Antibody variants against a HicA family toxin

The target is a bacterial type II toxin-antitoxin system HicA family toxin: MKRKDLIRELEQMGCILIRHGARHDWYQNPKTKVSQPVPRHGEIKETLARHIIKTLKGENPRGGSNVNEAGDEPR

The starting binder is an antibody Fv, with its heavy (H:) and light (L:) chains each numbered sequentially: VH: QITLKESGPTLVKPTQTLTLTCTVSGFSLTDYDVNWIRQPPGKALEWLGVIFIKGNEVYNAAFMSRLTITKDNSKNQVVLTMNNMDPVDTATYYCARPLTEEEVMLFGYWGQGTLVTVSS VL: DIQMTQSPSSLSASVGDRVTITCKASQDIDDALAWYQQKPGKAPKLLIYDASTRATGVPDRFSGSGYGTDFTFTISSLQPEDIATYFCQQYQLLPATFGQGTKLEIK

Predicted structure:
């Protein structure tokens, strides 16, 4: 899966970028507070991409803190 | 010289809240994320969570309901609060800094650790 | 969570021996794997990251290899100061997870 397509899918689910890292960009679902790092590679292995999507997709869980929903803008 | 040092109580009763302070030196909390990791006696290390340079947090889902990590950049302090302590939470608690500014969970620098015992 | 399975759990070897420790991830983590050394009563020390890169100041007798799920840590010629417990850690996915460690002793 192309990384840009994975990011697009995460953003369509409402996930936000919360940290730029060396190897990973960190995304969070603000409804569940569940987070996952996304590798910076142009191509993401399908098993890894599916795991990230599944983890961040979540159901309507409660809990966790959300201290910065307005983090860095994507553009 | 980069240092991290954990401080707080070494004995906590079940149901009480643990508060640990990580005091850092040789780097700025505006430049590096700080993680908390624990090691139960004779067991594997467990990652608890991280506070990012901008002050937002990410927690291990297993601990998310009872963990809070905060920091004060001007005091060089990162604070772990863990509610409803249980004897299974007995562990050595570490704060750790990543190897570089851009790394998050690659732990290049560790505090000495503090053993917290949870018992009646 | 990604499970990290180390083997062996303990190991006894002589000075000068080649020591090999393995770490298996329950799913593909690419090369996002680190090795740490921990001496009794001390914090872990980072030795190897990105599966095969030595951290600064780490002797060249320490090496790592692997990609995907199977990883190997090697001490080419064991020294007396290498008595410690060794851990692997993955950092590809949350939560970061660690192996249970391999206790290395000199016989």
């Amino acid at each position: 899966m192309k990384r840009k397509d994975l990011i697009r899918e995460l953003e369509q689910m409402g996930c936000i970028l919360i940290r730029h890292g060396a190897r990973h960009d960190w995304y969070q679902n603000p409804k569940t507070k569940v987070s996952q790092p996304v590798p910076r590679h142009g191509e993401i292995k399908e098993t890894l991409a599916r795991h990230i999507i599944k983890t961040l997709k979540g159901e309507n869980p409660r809990g966790g803190s959300n201290v910065n929903e307005a983090g860095d803008e994507p553009r | 010289q980069i240092t991290l040092k954990e401080s707080g109580p070494t004995l906590v009763k079940p149901t009480q809240t643990l508060t640990l302070t990580c005091t850092v030196s040789g780097f700025s909390l505006t430049d590096y994320d700080v993680n908390w990791i624990r090691q139960p006696p004779g067991k594997a290390l467990e990652w608890l969570g991280v506070i990012f340079i901008k002050g937002n947090e990410v927690y291990n889902a297993a601990f998310m309901s009872r963990l809070t990590i905060t920091k004060d950049n001007s005091k060089n302090q990162v604070v772990l609060t863990m509610n409803n302590m249980d004897p299974v939470d007995t562990a050595t608690y570490y704060c750790a800094r990543p190897l570089t500014e851009e790394e998050v969970m690659l732990f290049g620098y560790w505090g000495q650790g503090t053993l917290v015992t949870v018992s009646s | 969570d990604i499970q990290m399975t180390q083997s062996p759990s303990s190991l006894s070897a002589s000075v000068g021996d080649r020591v090999t420790i393995t770490c298996k991830a329950s799913q593909d983590i690419d090369d996002a794997l680190a090795w740490y050394q921990q001496k009794p009563g001390k914090a872990p020390k980072l030795l190897i990251y990105d599966a095969s890169t030595r951290a600064t100041g780490v002797p060249d007798r320490f090496s790592g290899s692997g990609y995907g799920t199977d990883f190997t840590f090697t001490i080419s010629s064991l020294q007396p100061e290498d008595i410690a417990t060794y851990f692997c850690q993955q950092y590809q996915l949350l939560p970061a997870t660690f192996g249970q460690g391999t206790k290395l002793e000199i016989k």

All structures and outcomes here are computed predictions, and none has been checked by experiment.

Trial 1. Is predicted binding weaker or stronger with H:p.Glu57Arg?

Result: Neither. In CDR-H2, H:Glu57 only grazes target Gln28, and arginine finds no lasting partner, although the pose shifts. Charge seems to matter little at this position. The starting design remains the parent, the best design so far, on which each new mutation is made.

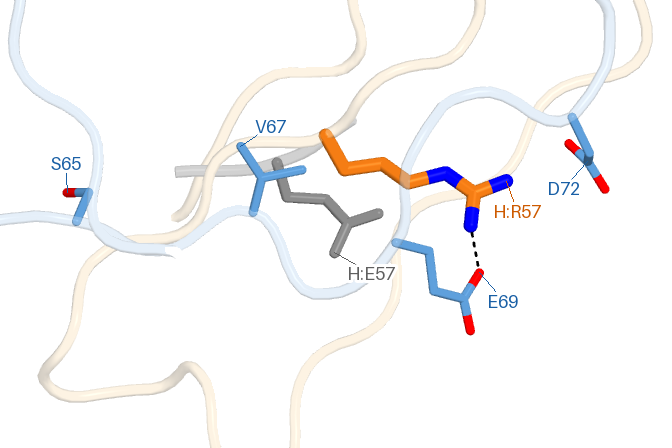
H:p.Glu57Arg is shown with the old side chain in gray, the new one in orange, and target Ser65, Val67, Glu69 and Asp72 in blue. The close-ups each come from a single predicted structure, whose polar contacts are dashed; only those that persist from model to model count as bonds in the text.

Trial 2. Is the H:p.Phe52Glu variant expected to bind better or worse than the parent?

Result: Worse than the parent. The ring of H:Phe52 in CDR-H2 rests against target Ile18, Arg19 and Trp26, whereas the glutamate variant cannot be placed reliably on the target. An acid might seem a good match for arginine, but this patch is largely nonpolar, and burying a charge there probably costs more than it returns. Phenylalanine stays.

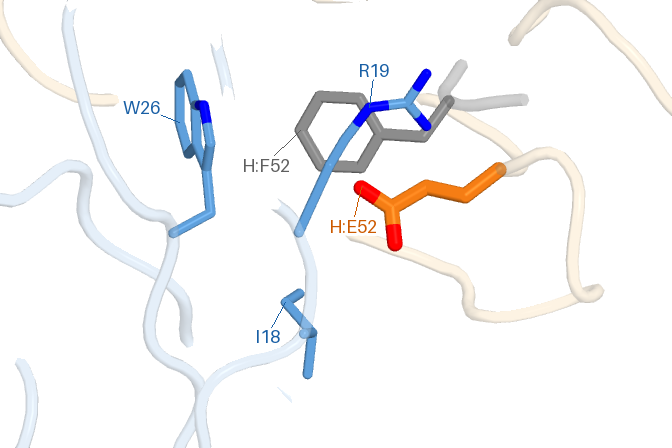
H:p.Phe52Glu is shown with target Ile18, Arg19 and Trp26.

Trial 3. What is the modelled effect of H:p.Tyr59His on binding?

Result: Neutral. Neither ring holds a contact with the target from this CDR-H2 position. Elsewhere, L:Gln27 gains a hydrogen bond to target His51, with no overall benefit. The parent is unchanged.

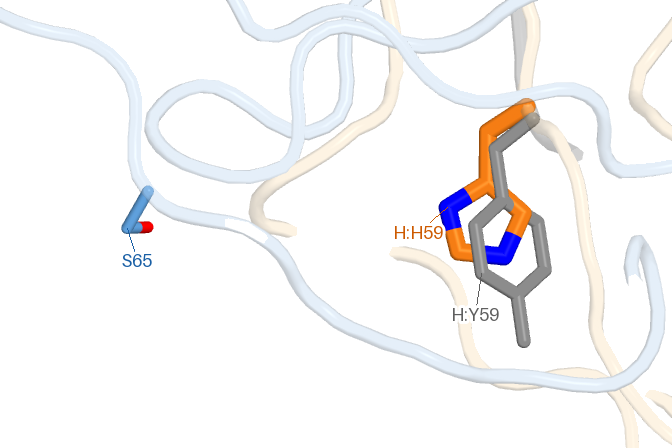
H:p.Tyr59His is shown with target Ser65.

Trial 4. Is the antibody predicted to bind better or worse after L:p.Gln92Phe?

Result: Neither, it should be similar. In CDR-L3, L:Gln92 hydrogen-bonds to target His24 and lies against Leu48. Phenylalanine bonds to target His24 through its backbone and packs against both that residue and Pro39.

Other contacts rearrange. H:Asn56 now meets target Ile18, while L:Ala32 and L:Tyr91 reach target Arg23. In exchange, L:Asp30 loses its salt bridge to target Lys45, L:Leu93 leaves target His51, and L:Leu94 leaves target Ser35. The gains and losses plausibly cancel, and glutamine is retained.

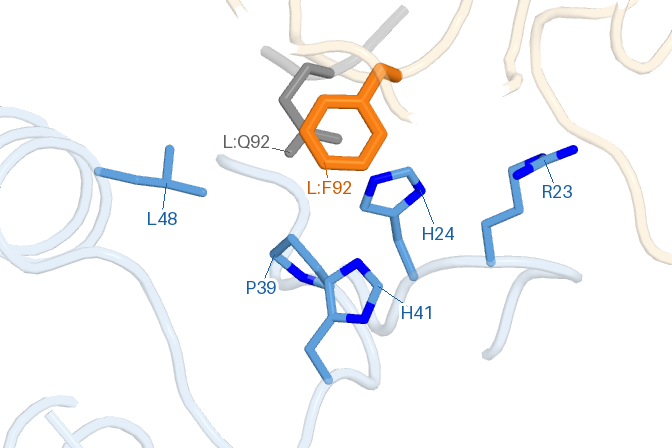
L:p.Gln92Phe is shown with target Arg23, His24, Pro39, His41 and Leu48.

Trial 5. Does H:p.Gly55Tyr make any difference to predicted binding?

Result: No, essentially none. H:Gly55 in CDR-H2 has no stable contact with the target, and the much larger tyrosine makes none either. The added aromatic surface apparently has nothing to lie against, and the mutation is set aside.

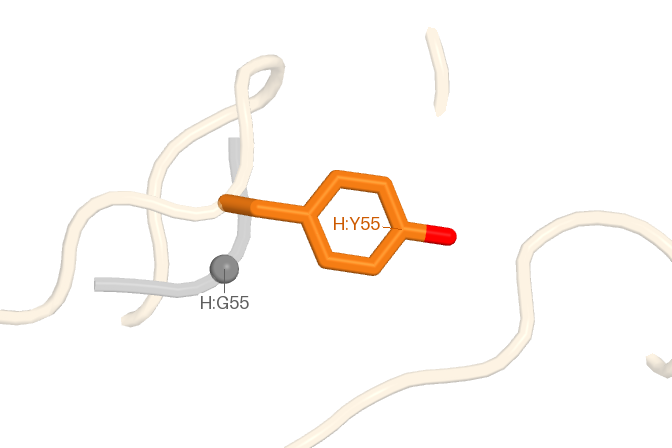
H:p.Gly55Tyr is shown with no target residue near enough to draw.

Trial 6. Is modelled binding weaker or stronger with H:p.Glu102Thr?

Result: Neither. H:Glu102 in CDR-H3 packs against target Ala22 and forms a backbone-to-backbone hydrogen bond with it. Threonine preserves both interactions, which suggests that the length and charge of glutamate are not needed here. The parent stands.

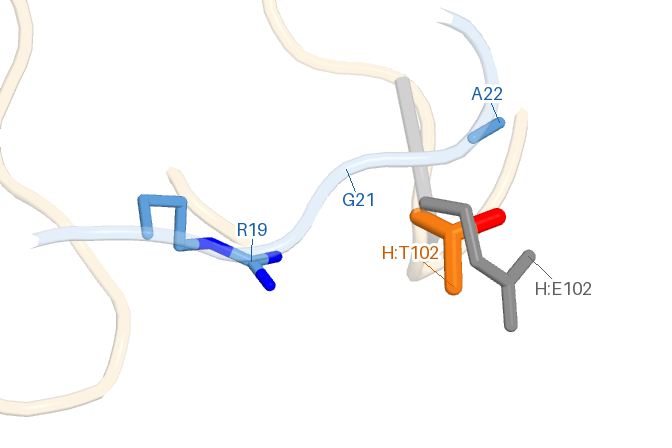
H:p.Glu102Thr is shown with target Arg19, Gly21 and Ala22.

Trial 7. Is the H:p.Lys54Phe variant predicted to bind better or worse than the parent?

Result: Neither; about the same. A flexible, positively charged side chain in CDR-H2 becomes a hydrophobic ring, but neither engages the target consistently. That is probably why so large a chemical change has so little effect. Lysine stays.

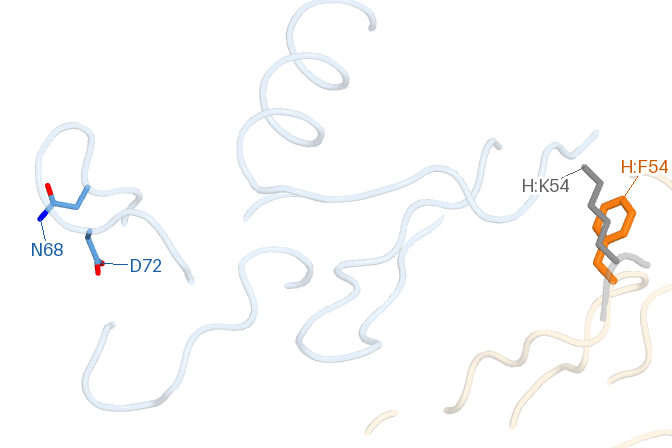
H:p.Lys54Phe is shown with target Asn68 and Asp72.

Trial 8. What is the computed effect of H:p.Glu57Phe on binding?

Result: Neutral. Like glutamate, phenylalanine only brushes target Gln28. Acidic, basic and aromatic residues all fare alike at this position, as one would expect on the fringe of an interface. The mutation is not kept.

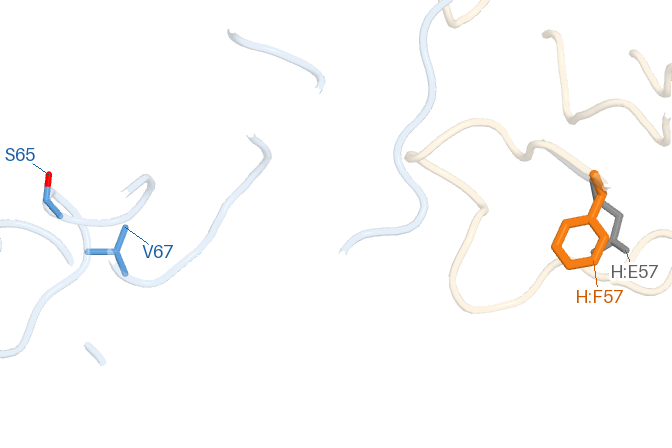
H:p.Glu57Phe is shown with target Ser65 and Val67.

Trial 9. Is the antibody expected to bind better or worse after H:p.Met105Ile?

Result: Better. H:Met105 in CDR-H3 sits against target Trp26, and so does isoleucine. Being branched and less flexible, isoleucine may fit the indole ring more snugly or give up less freedom on contact. The hydrogen bond from L:Gln27 to target His51 also appears, but it brings no overall gain in trial 3, so it is unlikely to be the whole explanation. This variant becomes the parent.

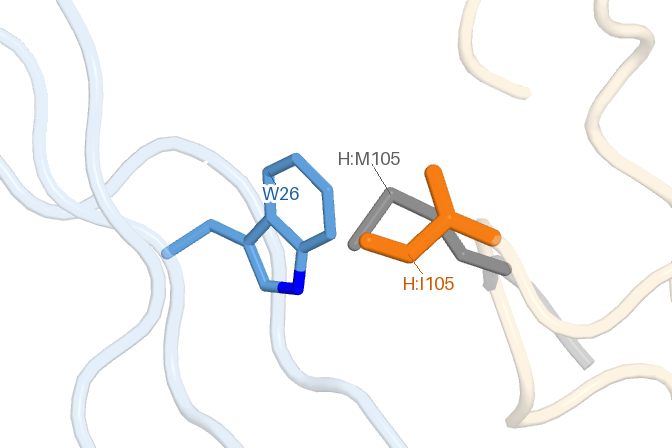
H:p.Met105Ile is shown with target Trp26.

Trial 10. With H:p.Phe52Leu, is the antibody predicted to bind any differently from the parent?

Result: Yes, more strongly. Leucine keeps phenylalanine's contacts with target Ile18 and Arg19 but gives up Trp26. Its neighbours become more involved: H:Ile53 meets target Arg19, H:Val58 reaches target Trp26, and H:Glu57 makes a backbone hydrogen bond to target Gln28.

A smaller side chain may let CDR-H2 settle closer, provided that it remains hydrophobic, as the glutamate in trial 2 does not. The mutation is carried forward alongside H:p.Met105Ile.

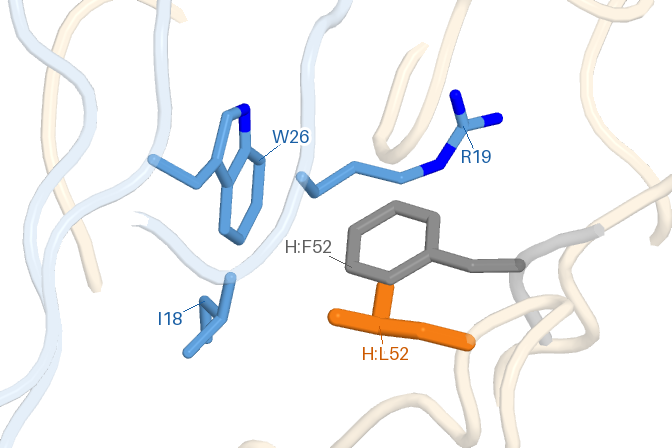
H:p.Phe52Leu is shown with target Ile18, Arg19 and Trp26.

Trial 11. Is computed binding weaker or stronger with L:p.Leu94Val?

Result: Neither. L:Leu94 in CDR-L3 lies across target Trp26, Ser35, Gln36 and Pro37, with a backbone hydrogen bond to Gln36. The shorter valine keeps that bond but packs against only target Trp26 and Pro37. Elsewhere, H:Glu103 loses touch with target Ala22. The surviving contacts appear to be enough, but with no gain the parent keeps leucine.

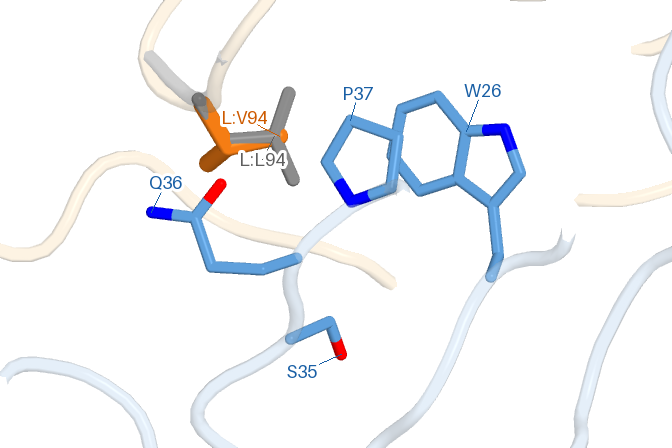
L:p.Leu94Val is shown with target Trp26, Ser35, Gln36 and Pro37.

Trial 12. Is the H:p.Glu102Gly variant expected to bind better or worse than the parent?

Result: Better than the parent. Glycine gives up the packing against target Ala22 while keeping the backbone-to-backbone hydrogen bond, and neighbouring H:Glu101 loses its backbone hydrogen bond to target Arg19. These losses do not explain an improvement. One possibility is that glycine allows CDR-H3 a more relaxed shape than either glutamate or threonine does. The mutation joins the parent.

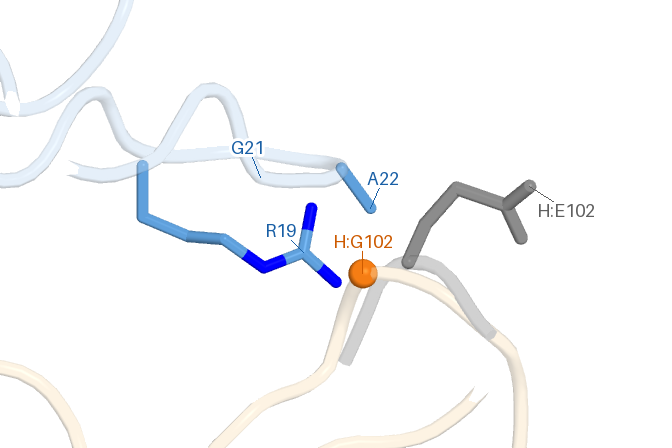
H:p.Glu102Gly is shown with target Arg19, Gly21 and Ala22.

Trial 13. What is the predicted effect of H:p.Gly102Val on binding?

Result: Negative. Valine keeps the backbone bond to target Ala22 and restores the packing there. H:Glu101 regains its bond to target Arg19, while L:Gln27 loses its bond to target His51.

Locally, valine recreates the arrangement seen with glutamate and threonine. This supports the idea that backbone freedom is worth more here than extra contact, and a beta-branched residue restricts that freedom. Glycine stays.

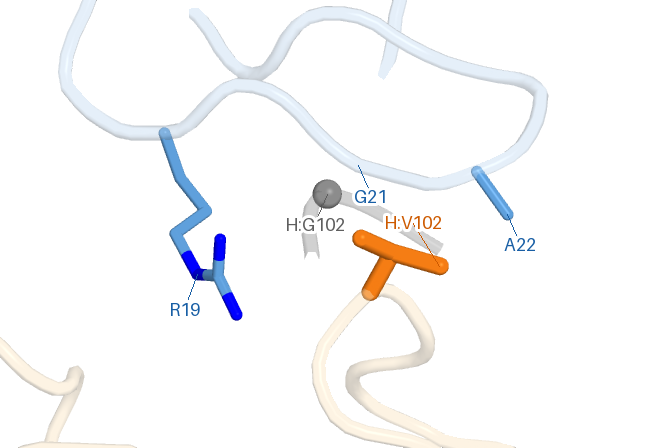
H:p.Gly102Val is shown with target Arg19, Gly21 and Ala22.

Trial 14. Is modelled binding better or worse after L:p.Tyr91Ser?

Result: Neither, it should be similar. L:Tyr91 in CDR-L3 makes only glancing contact with target Arg23 and His24, and serine still skims target His24. The ring seems to add little to the interface, but removing it brings no advantage, so the parent is unchanged.

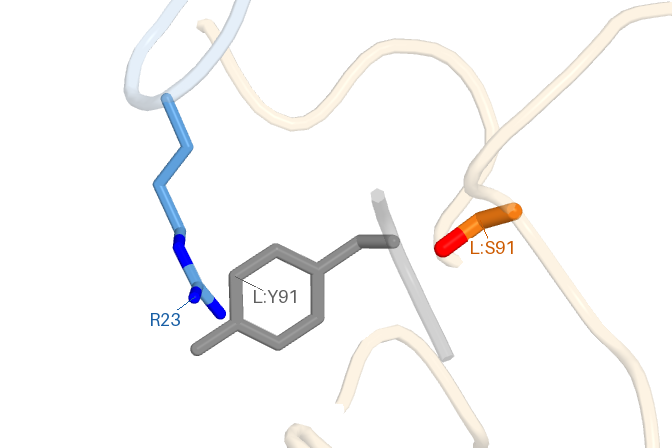
L:p.Tyr91Ser is shown with target Arg23.

Trial 15. With L:p.Gln92Ser, is the antibody expected to bind any differently from the parent?

Result: Yes, more weakly. Glutamine's hydrogen bond to target His24 disappears, and its packing against target Leu48 gives way to faint contact with Pro37 and Leu48. Serine is also polar, but it is probably too short to fill the space. Since phenylalanine is tolerated on the earlier parent in trial 4, reach and a hold on target His24 seem to count for more than polarity. Glutamine is retained.

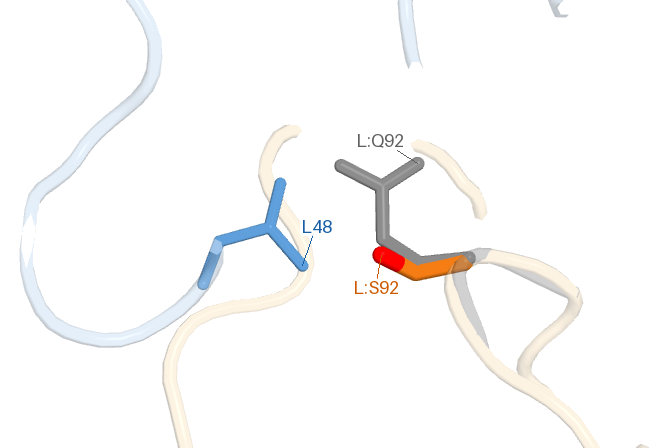
L:p.Gln92Ser is shown with target Leu48, with the old binder superimposed on the new pose.

Trial 16. Is predicted binding weaker or stronger with H:p.Ile105Arg?

Result: Much weaker. H:Ile105 rests on target Trp26, and with arginine in its place no dependable model of the complex emerges. Arginine can stack on tryptophan in some settings, but here a long, charged side chain probably cannot be accommodated where nonpolar methionine and isoleucine fit. The mutation is dropped.

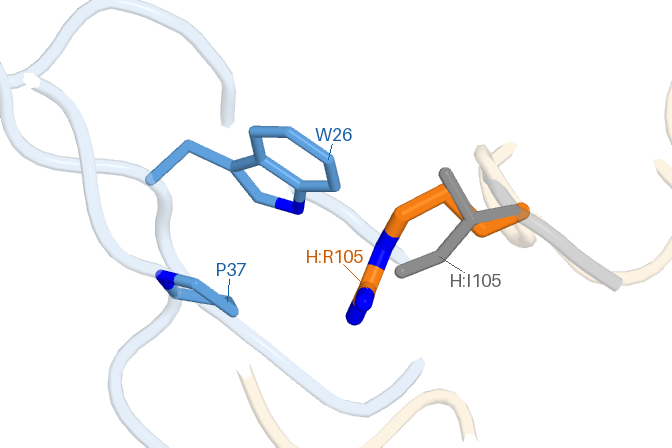
H:p.Ile105Arg is shown with target Trp26 and Pro37.

Which design comes out best overall?

It is the variant carrying H:p.Phe52Leu + H:p.Glu102Gly + H:p.Met105Ile. It is predicted to bind far better than the starting design, and its interface is modelled with moderate confidence.

Its sequence is: VH: QITLKESGPTLVKPTQTLTLTCTVSGFSLTDYDVNWIRQPPGKALEWLGVILIKGNEVYNAAFMSRLTITKDNSKNQVVLTMNNMDPVDTATYYCARPLTEGEVILFGYWGQGTLVTVSS VL: DIQMTQSPSSLSASVGDRVTITCKASQDIDDALAWYQQKPGKAPKLLIYDASTRATGVPDRFSGSGYGTDFTFTISSLQPEDIATYFCQQYQLLPATFGQGTKLEIK

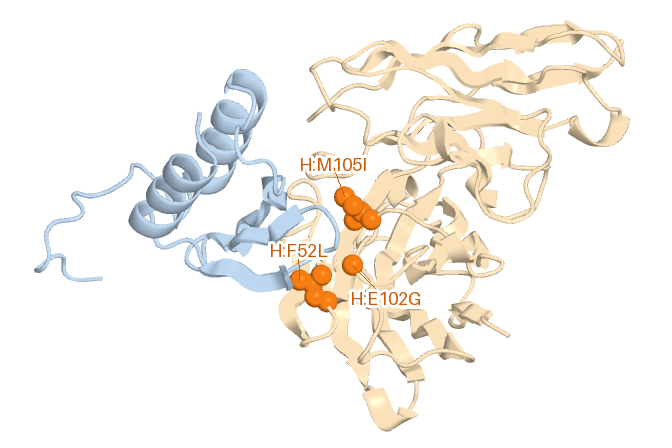
The whole final complex is shown with the target in pale blue, the binder in pale orange, and the side chains that differ from the start as orange spheres.

What does this target want from a binder?

The predictions favor medium-sized aliphatic side chains on and around target Trp26. H:Ile105, H:Val104, H:Val58 and L:Leu94 gather at that ring, while H:Leu52 covers target Ile18 and Arg19, helped at the latter by H:Ile53. Isoleucine is preferred to methionine at H:105 and leucine to phenylalanine at H:52, whereas leucine and valine serve about equally at L:94. L:Leu93 extends the packing to the target helix bearing Leu48, His51 and Ile52.

Opposite target Ala22, they favor glycine at H:102, which makes the backbone hydrogen bond without a side chain. At L:92 they favor a residue large enough to engage target His24 and its surroundings, such as glutamine or phenylalanine. The modelled interface also pairs aspartates with the target's basic residues: H:Asp33 with Arg19, L:Asp31 and L:Asp50 with Arg23, and L:Asp28 and L:Asp30 with Lys45. No trial mutates these aspartates, so their individual worth is untested.

The substitutions tried at H:54, H:55, H:57, H:59 and L:91 make little predicted difference. What the predictions disfavor is serine at L:92, valine in place of glycine at H:102, and charge in the hydrophobic patch, whether glutamate at H:52 or, most of all, arginine at H:105.